The target is a Fido domain-containing protein: MEDIIFLSVDDVLLLHTDTIEIGCGSYGIRDHSLLDAAVAMPRQQFGGDYLHQDLPGMAASHMFHISQSHPFIYGSKRTAVLSDLVFLSLNGIRELPDPNELERVTLQVAAGEMGKDVSTRWIRNQVSGKK

The starting antibody Fv, with heavy (HC) and light (LC) chains each numbered sequentially: VH: QITLKESGPTLVKPTQTLTLTCSFSGFSLDDFLLTVGWIRQPPGKALEWLALIRANDRTFHTTSLKTRLTISKDTSKNQVVLTMTNMDPVDTATYYCAREPRFGSLIEKNPPIWGQGTTVTVSS VL: ELVLTQPPSVSAAPGQKVTISCSGSSSNFGGYGVSWYQQLPGTAPKLLIYDSNKRLSGIPDRFSGSKSGTSATLGITGLQTGDEADYYCGTYDFSEGRYVFGGGTELTVL

Predicted starting complex, target first:
Amino acid sequence: MEDIIFLSVDDVLLLHTDTIEIGCGSYGIRDHSLLDAAVAMPRQQFGGDYLHQDLPGMAASHMFHISQSHPFIYGSKRTAVLSDLVFLSLNGIRELPDPNELERVTLQVAAGEMGKDVSTRWIRNQVSGKK
Amino acid sequence: QITLKESGPTLVKPTQTLTLTCSFSGFSLDDFLLTVGWIRQPPGKALEWLALIRANDRTFHTTSLKTRLTISKDTSKNQVVLTMTNMDPVDTATYYCAREPRFGSLIEKNPPIWGQGTTVTVSS
Amino acid sequence: ELVLTQPPSVSAAPGQKVTISCSGSSSNFGGYGVSWYQQLPGTAPKLLIYDSNKRLSGIPDRFSGSKSGTSATLGITGLQTGDEADYYCGTYDFSEGRYVFGGGTELTVL
């Protein structure tokens, strides 16, 4: 599984730009270190193997860490949703989670009402585990 | 094979509206991971990015020309159309359309592909 | 608004090395990937380098890119007469959702 397309920091920033209105004068990053860390989570490895062993697990890692760490002043939850969906689509998953339901899950994660394991299982069930 | 070709008038008069069509094959702009955009180059001068459009009809335009530019697509014809109003001699340029990936991470899978360009002269 | 500044021209003899700089006018430039394009006379631009230092497949390894602070650099070693072209840097200004090119650099191989 070495041909996975991971989102870069630049890719996530482009998605964040889509969540804010054109004409806002301020750049919306609250903490670059939190952004860098959140973007790195899906590609984490242990012993040469990915910690998140399938595409839905990696996508869920994007959603969870961006929404929990709040790296942007505005739009961290919406950016988390887009990052999940775009990552899956980049890697060939065609049946994506419903965006409205994913937003609801993301809000629960951000509020601390849903944990990482539960949200990951939910995303995995939405995409049928195709890889 | 992916191709793009620009078409439209090669000569327009000042104040007229320019309409350029980018006809493409080998991909669909229903793919939200791809964009089609327009770039121009006045003779002997630098490249200037103009506008782009995506699958969800989201458009972006260079700020200095925003009120003069309209970009639209016809997915069934595999075409993207650029309209520029109130043409002036300074708008004389070669106009290119290009397909690009939406994200830099896709560049190796979907490298940028440019049309050959069409030269438009704005003169009385 | 992000402005990318390049020297208007550079020159060197065949076999030599040149560097072409690209400087950003805004703090938005400092953290983001830069692309480099080659434009031979009468042709559309061709992508050489993306994400500041990655060569597109098929580009010779004598082309290289780097970025430090608010400046990016294209390096060309072993210059050949066929390298005589205009070179442009480019990057997204994602705070405004648009792409920006530098002013271009004319490379002459003497």

Every structure and binding outcome here is predicted rather than measured.

How does predicted affinity change with HC L33F? It rises. HC Leu33, in CDR-H1, rests against target Leu90, while phenylalanine covers Ser89 as well, and neighbouring HC Phe32 moves from target Ser89 to Val86. The broader ring plausibly buries more of this helical patch. This mutant becomes the parent sequence.

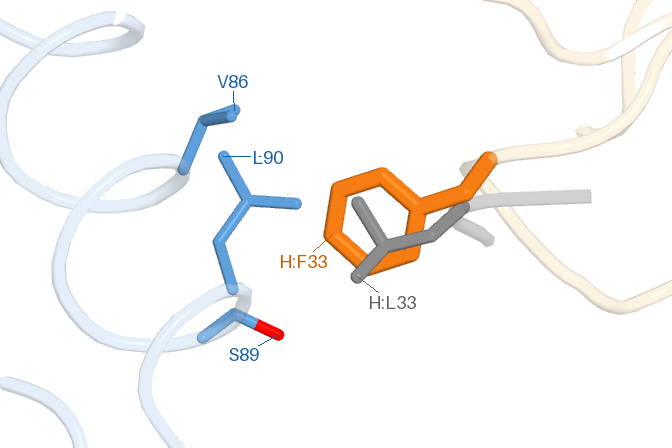
HC L33F beside target Val86, Ser89 and Leu90, with the old side chain gray, the new one orange and target residues blue. Here and below, any dashes link polar atoms that lie close in one sampled model; the text counts only contacts that most of the models share.

Is HC N56H + HC R58Q a predicted upgrade or downgrade? A large downgrade. In the parent's CDR-H2, Asn56 grazes target Asp18, and HC Arg58 hydrogen-bonds to the target backbone at Thr17, Asp18 and Ile20. The mutant cannot be placed reliably, so its contacts are unknown and neither substitution can be blamed alone. Both are dropped.

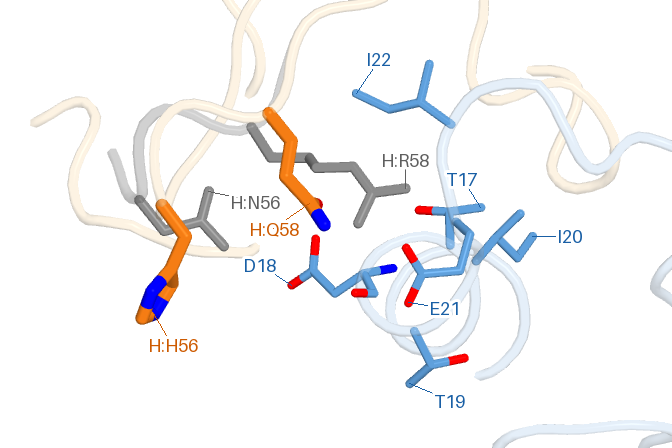
HC N56H + HC R58Q laid onto the parent's pose, near target Thr17 through Ile22.

Should HC N56K + LC G31I be considered a gain-of-binding mutant? No, predicted binding drops steeply. HC Asn56 only brushes target Asp18, as LC Gly31 in CDR-L1 does target Asp10 and Leu13. Lysine might seem a natural partner for aspartate, but no dependable pose emerges to show what either new residue does. The parent sequence stays.

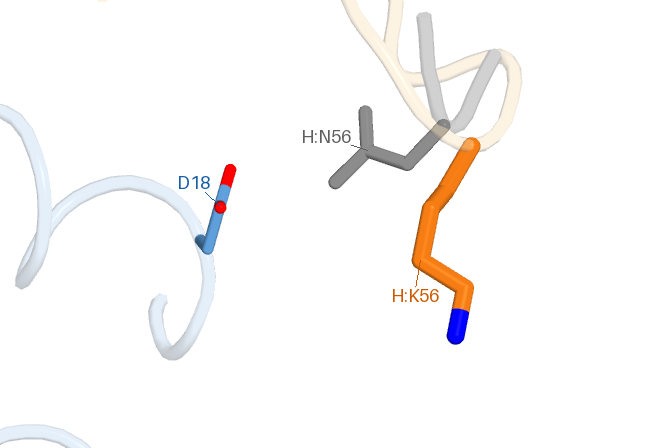
HC N56K laid onto the parent's pose, beside target Asp18.

Would you expect HC F103Y to loosen the binder's hold? Yes, the modelled hold loosens. Both rings, at this CDR-H3 position, lie against target Asp11, Leu14, Leu15 and Val86, so the contacts do not explain the loss. Tyrosine's hydroxyl may be costly to bury in such a greasy pocket. Phenylalanine is retained.

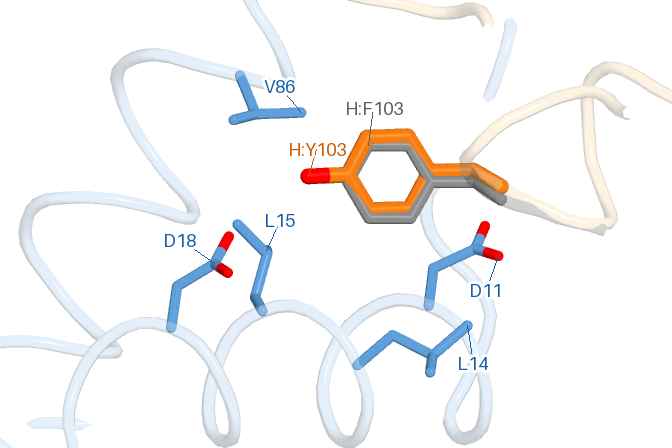
HC F103Y among target Asp11, Leu14, Leu15, Asp18 and Val86.

What does LC G97R do to predicted affinity? It raises it. This CDR-L3 glycine has no lasting contact, whereas arginine just reaches target Thr17, Asp18 and Glu21. The pose shifts, bringing HC Leu106 against target Ile5 and LC Phe94 against target Leu14, at the cost of some CDR-H2 hydrogen bonds. Either the complementary charge or the new packing could account for the gain. The substitution is carried forward.

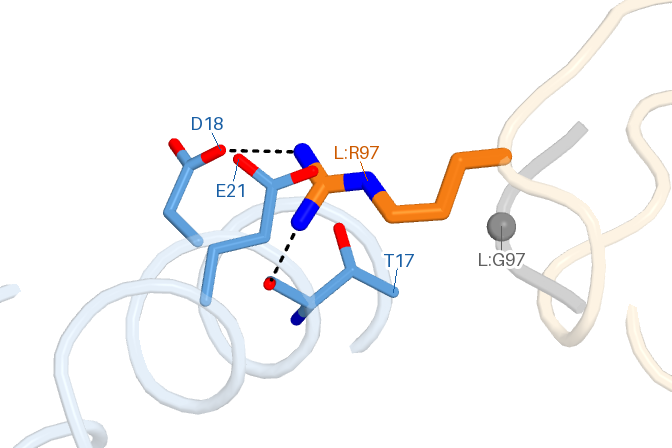
LC G97R near target Thr17, Asp18 and Glu21.

For binding, is HC R102L + LC F29D an upgrade or a downgrade? A predicted upgrade. HC Arg102 in CDR-H3 forms a salt bridge with target Asp18, which leucine trades for nonpolar contact with target Leu14. LC position 29 has no stable contact before or after. The leucine is the more visible explanation, but it is not tested alone. Both substitutions join the parent sequence.

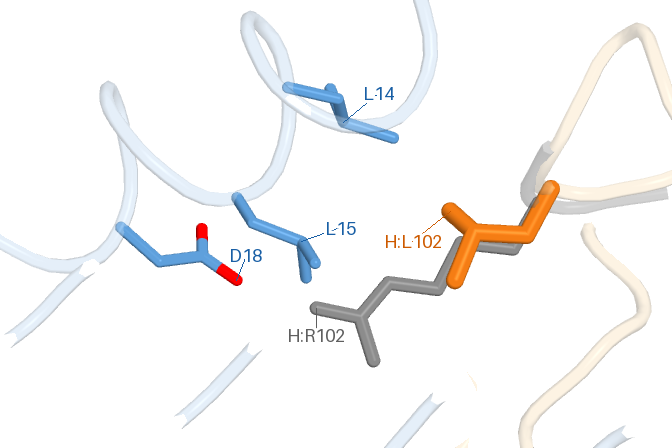
HC R102L beside target Leu14, Leu15 and Asp18.

Does HC R58S count as a gain of binding? No, it is predicted to be about neutral. HC Arg58 now makes a salt bridge with target Asp18, and serine loses touch with the target. The bridge appears dispensable, perhaps because other binder arginines face the same acidic patch. The parent keeps its arginine.

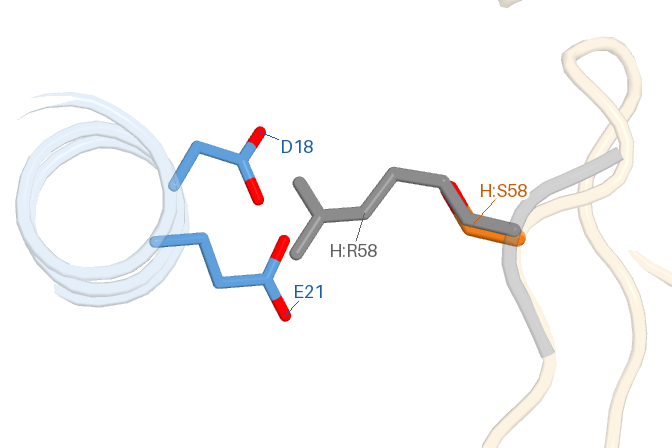
HC R58S near target Asp18 and Glu21.

Would HC R58Y + LC R97S weaken the binder's grip? Yes, the computed grip weakens. In the parent, HC Arg58 pairs with target Asp18, and LC Arg97 hydrogen-bonds to the backbone of target Thr17. The mutant adopts a different pose, with the tyrosine against target Leu90, Asn91 and Gly92 and the serine bonded to the backbone of target Arg94. Removing both positive charges may leave too little to anchor the earlier orientation. Neither substitution is kept.

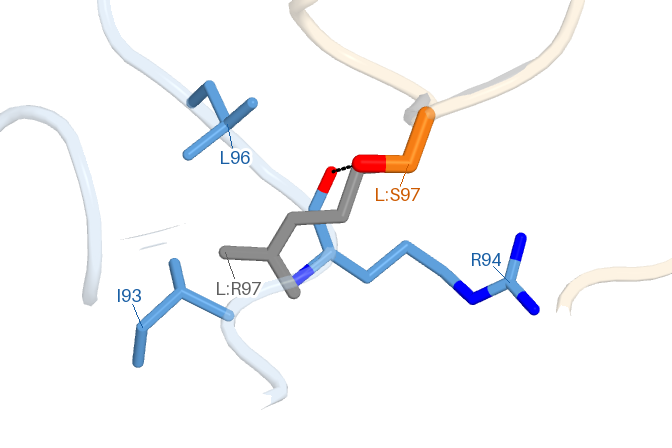
LC R97S near target Ile93, Arg94 and Leu96, with the parent laid onto the mutant's pose.

Which way does predicted affinity move with HC G104T + LC D29S? It moves up. Threonine preserves the glycine's backbone hydrogen bond to target Asp11. Next door, HC Ser105 gains its own backbone bond to that aspartate while giving up bonds to target Phe6 and Ser8. LC position 29 still makes no consistent contact. CDR-H3 may settle better around the aspartate, though the two substitutions cannot be separated. This mutant is the new parent sequence.

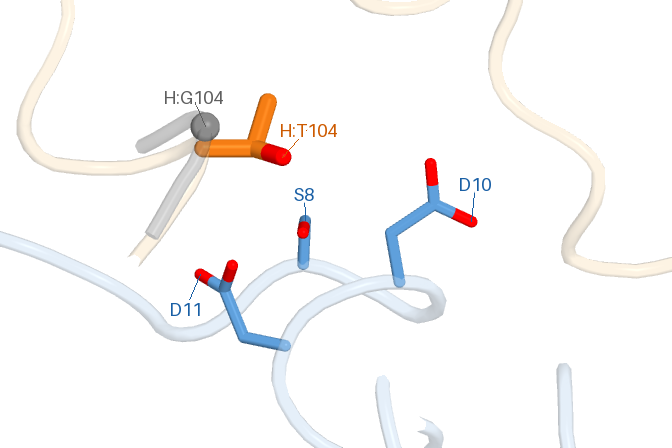
HC G104T beside target Ser8, Asp10 and Asp11.

Is LC G33P + LC F94L a step up or down? A step down in predicted binding. LC Gly33 hydrogen-bonds through its backbone to target Asp10, while proline, lacking an amide hydrogen, merely leans on it. LC Phe94 spans target Asp10, Leu13, Leu14, Thr17 and Tyr27, of which its replacement reaches only the leucines. Either loss could be responsible, and the pair is set aside.

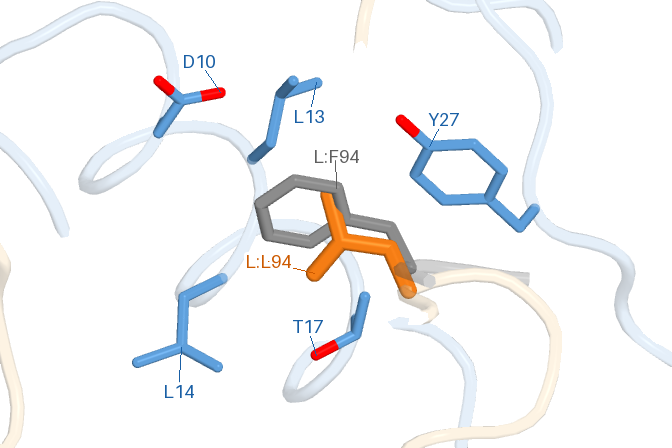
LC F94L among target Asp10, Leu13, Leu14, Thr17 and Tyr27.

Should HC F33I be called a gain-of-binding mutant? No, modelled binding is about the same. Phenylalanine covers target Ser89 and Leu90, whereas isoleucine only skims Leu90. However, HC Phe32 and HC Phe103 both gain contact with that leucine, which may compensate. The parent sequence is unchanged.

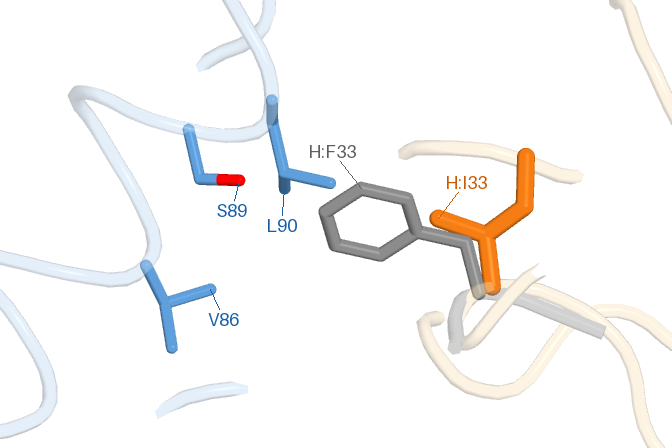
HC F33I beside target Val86, Ser89 and Leu90.

Would you expect LC G31A to loosen the hold? Yes, it is predicted to loosen greatly. Glycine lightly touches target Asp10, and alanine also grazes target Leu13, Ile29 and His32. The pose shifts, and HC Arg58 and LC Arg97 both lose their salt bridges to target Glu21. CDR-L1 may need a backbone shape here that only glycine adopts easily. Glycine stays.

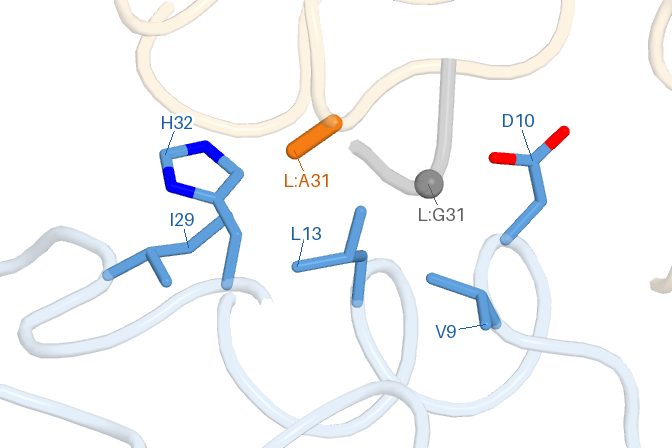
LC G31A near target Val9, Asp10, Leu13, Ile29 and His32.

What happens to predicted affinity with HC R54I + LC G31L? It falls. HC Arg54 in CDR-H2 forms a salt bridge with target Asp18, LC Gly31 brushes target Asp10, and neither replacement keeps a steady contact. The lost bridge may matter, but replacing this glycine is already harmful on its own, so the arginine's share is unclear. Both substitutions are discarded.

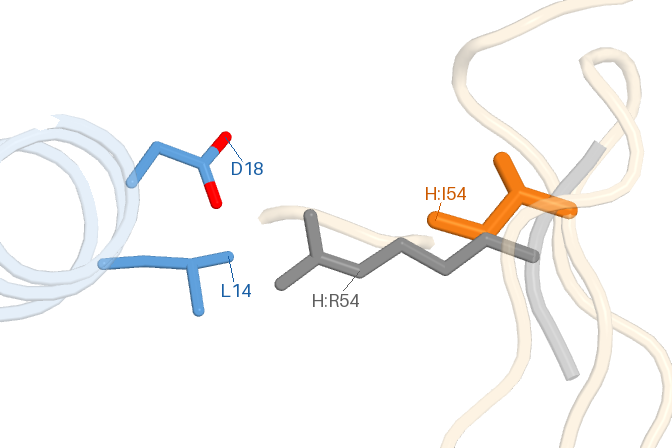
HC R54I beside target Leu14 and Asp18.

Is LC F94H an upgrade or a downgrade? Neither; the prediction is a sideways move. Histidine keeps phenylalanine's contacts with target Asp10, Leu13 and Tyr27, loses those with Leu14 and Thr17, and adds a hydrogen bond to Asp10. The new bond may offset the reduced packing. The parent retains phenylalanine.

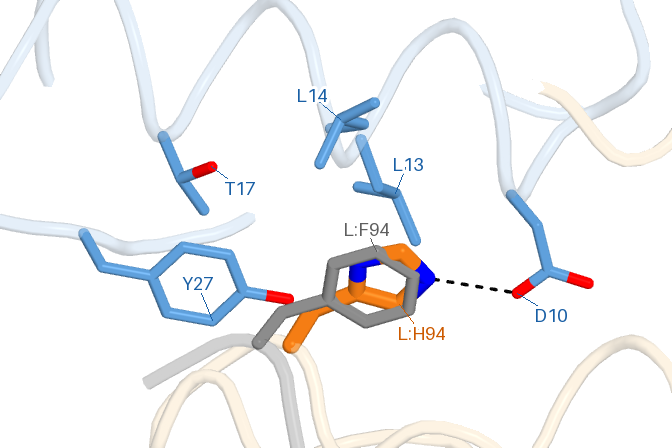
LC F94H among target Asp10, Leu13, Leu14, Thr17 and Tyr27.

The best design overall is HC L33F + HC R102L + HC G104T + LC F29S + LC G97R, with a confidently modelled interface and far better predicted binding than the start: VH: QITLKESGPTLVKPTQTLTLTCSFSGFSLDDFFLTVGWIRQPPGKALEWLALIRANDRTFHTTSLKTRLTISKDTSKNQVVLTMTNMDPVDTATYYCAREPLFTSLIEKNPPIWGQGTTVTVSS VL: ELVLTQPPSVSAAPGQKVTISCSGSSSNSGGYGVSWYQQLPGTAPKLLIYDSNKRLSGIPDRFSGSKSGTSATLGITGLQTGDEADYYCGTYDFSERRYVFGGGTELTVL

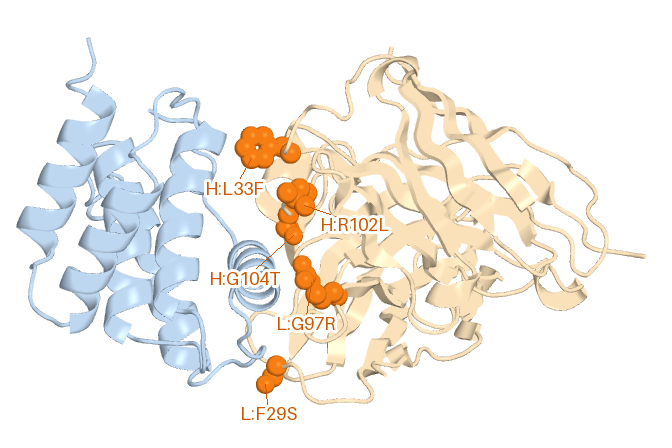
The final complex, with the target pale blue, the binder pale orange and side chains that differ from the start as orange spheres.

Against this target, the predictions favor a nonpolar core flanked by partners for its acidic residues. HC Phe103 sits against target Leu14, Leu15 and Val86, supported by HC Leu102 and HC Leu106. HC position 33 suits a hydrophobic residue near target Leu90, with phenylalanine ahead of leucine and isoleucine comparable to phenylalanine in a later parent. LC position 94 does well with a flat ring, either phenylalanine or histidine, against target Leu13 and Tyr27.

Around that core, the favored design offers backbone hydrogen bonds from HC Thr104 and HC Ser105 to target Asp11, and from LC Gly33 to target Asp10. HC Arg54, HC Arg58 and LC Arg97 meet the patch formed by target Asp18 and Glu21, although HC Arg58 alone can give way to serine.

The predictions argue against tyrosine at HC position 103 and against replacing LC Gly31. On the less certain evidence of paired substitutions, they also discourage changing HC Asn56, putting proline at LC position 33, and removing HC Arg58 and LC Arg97 together.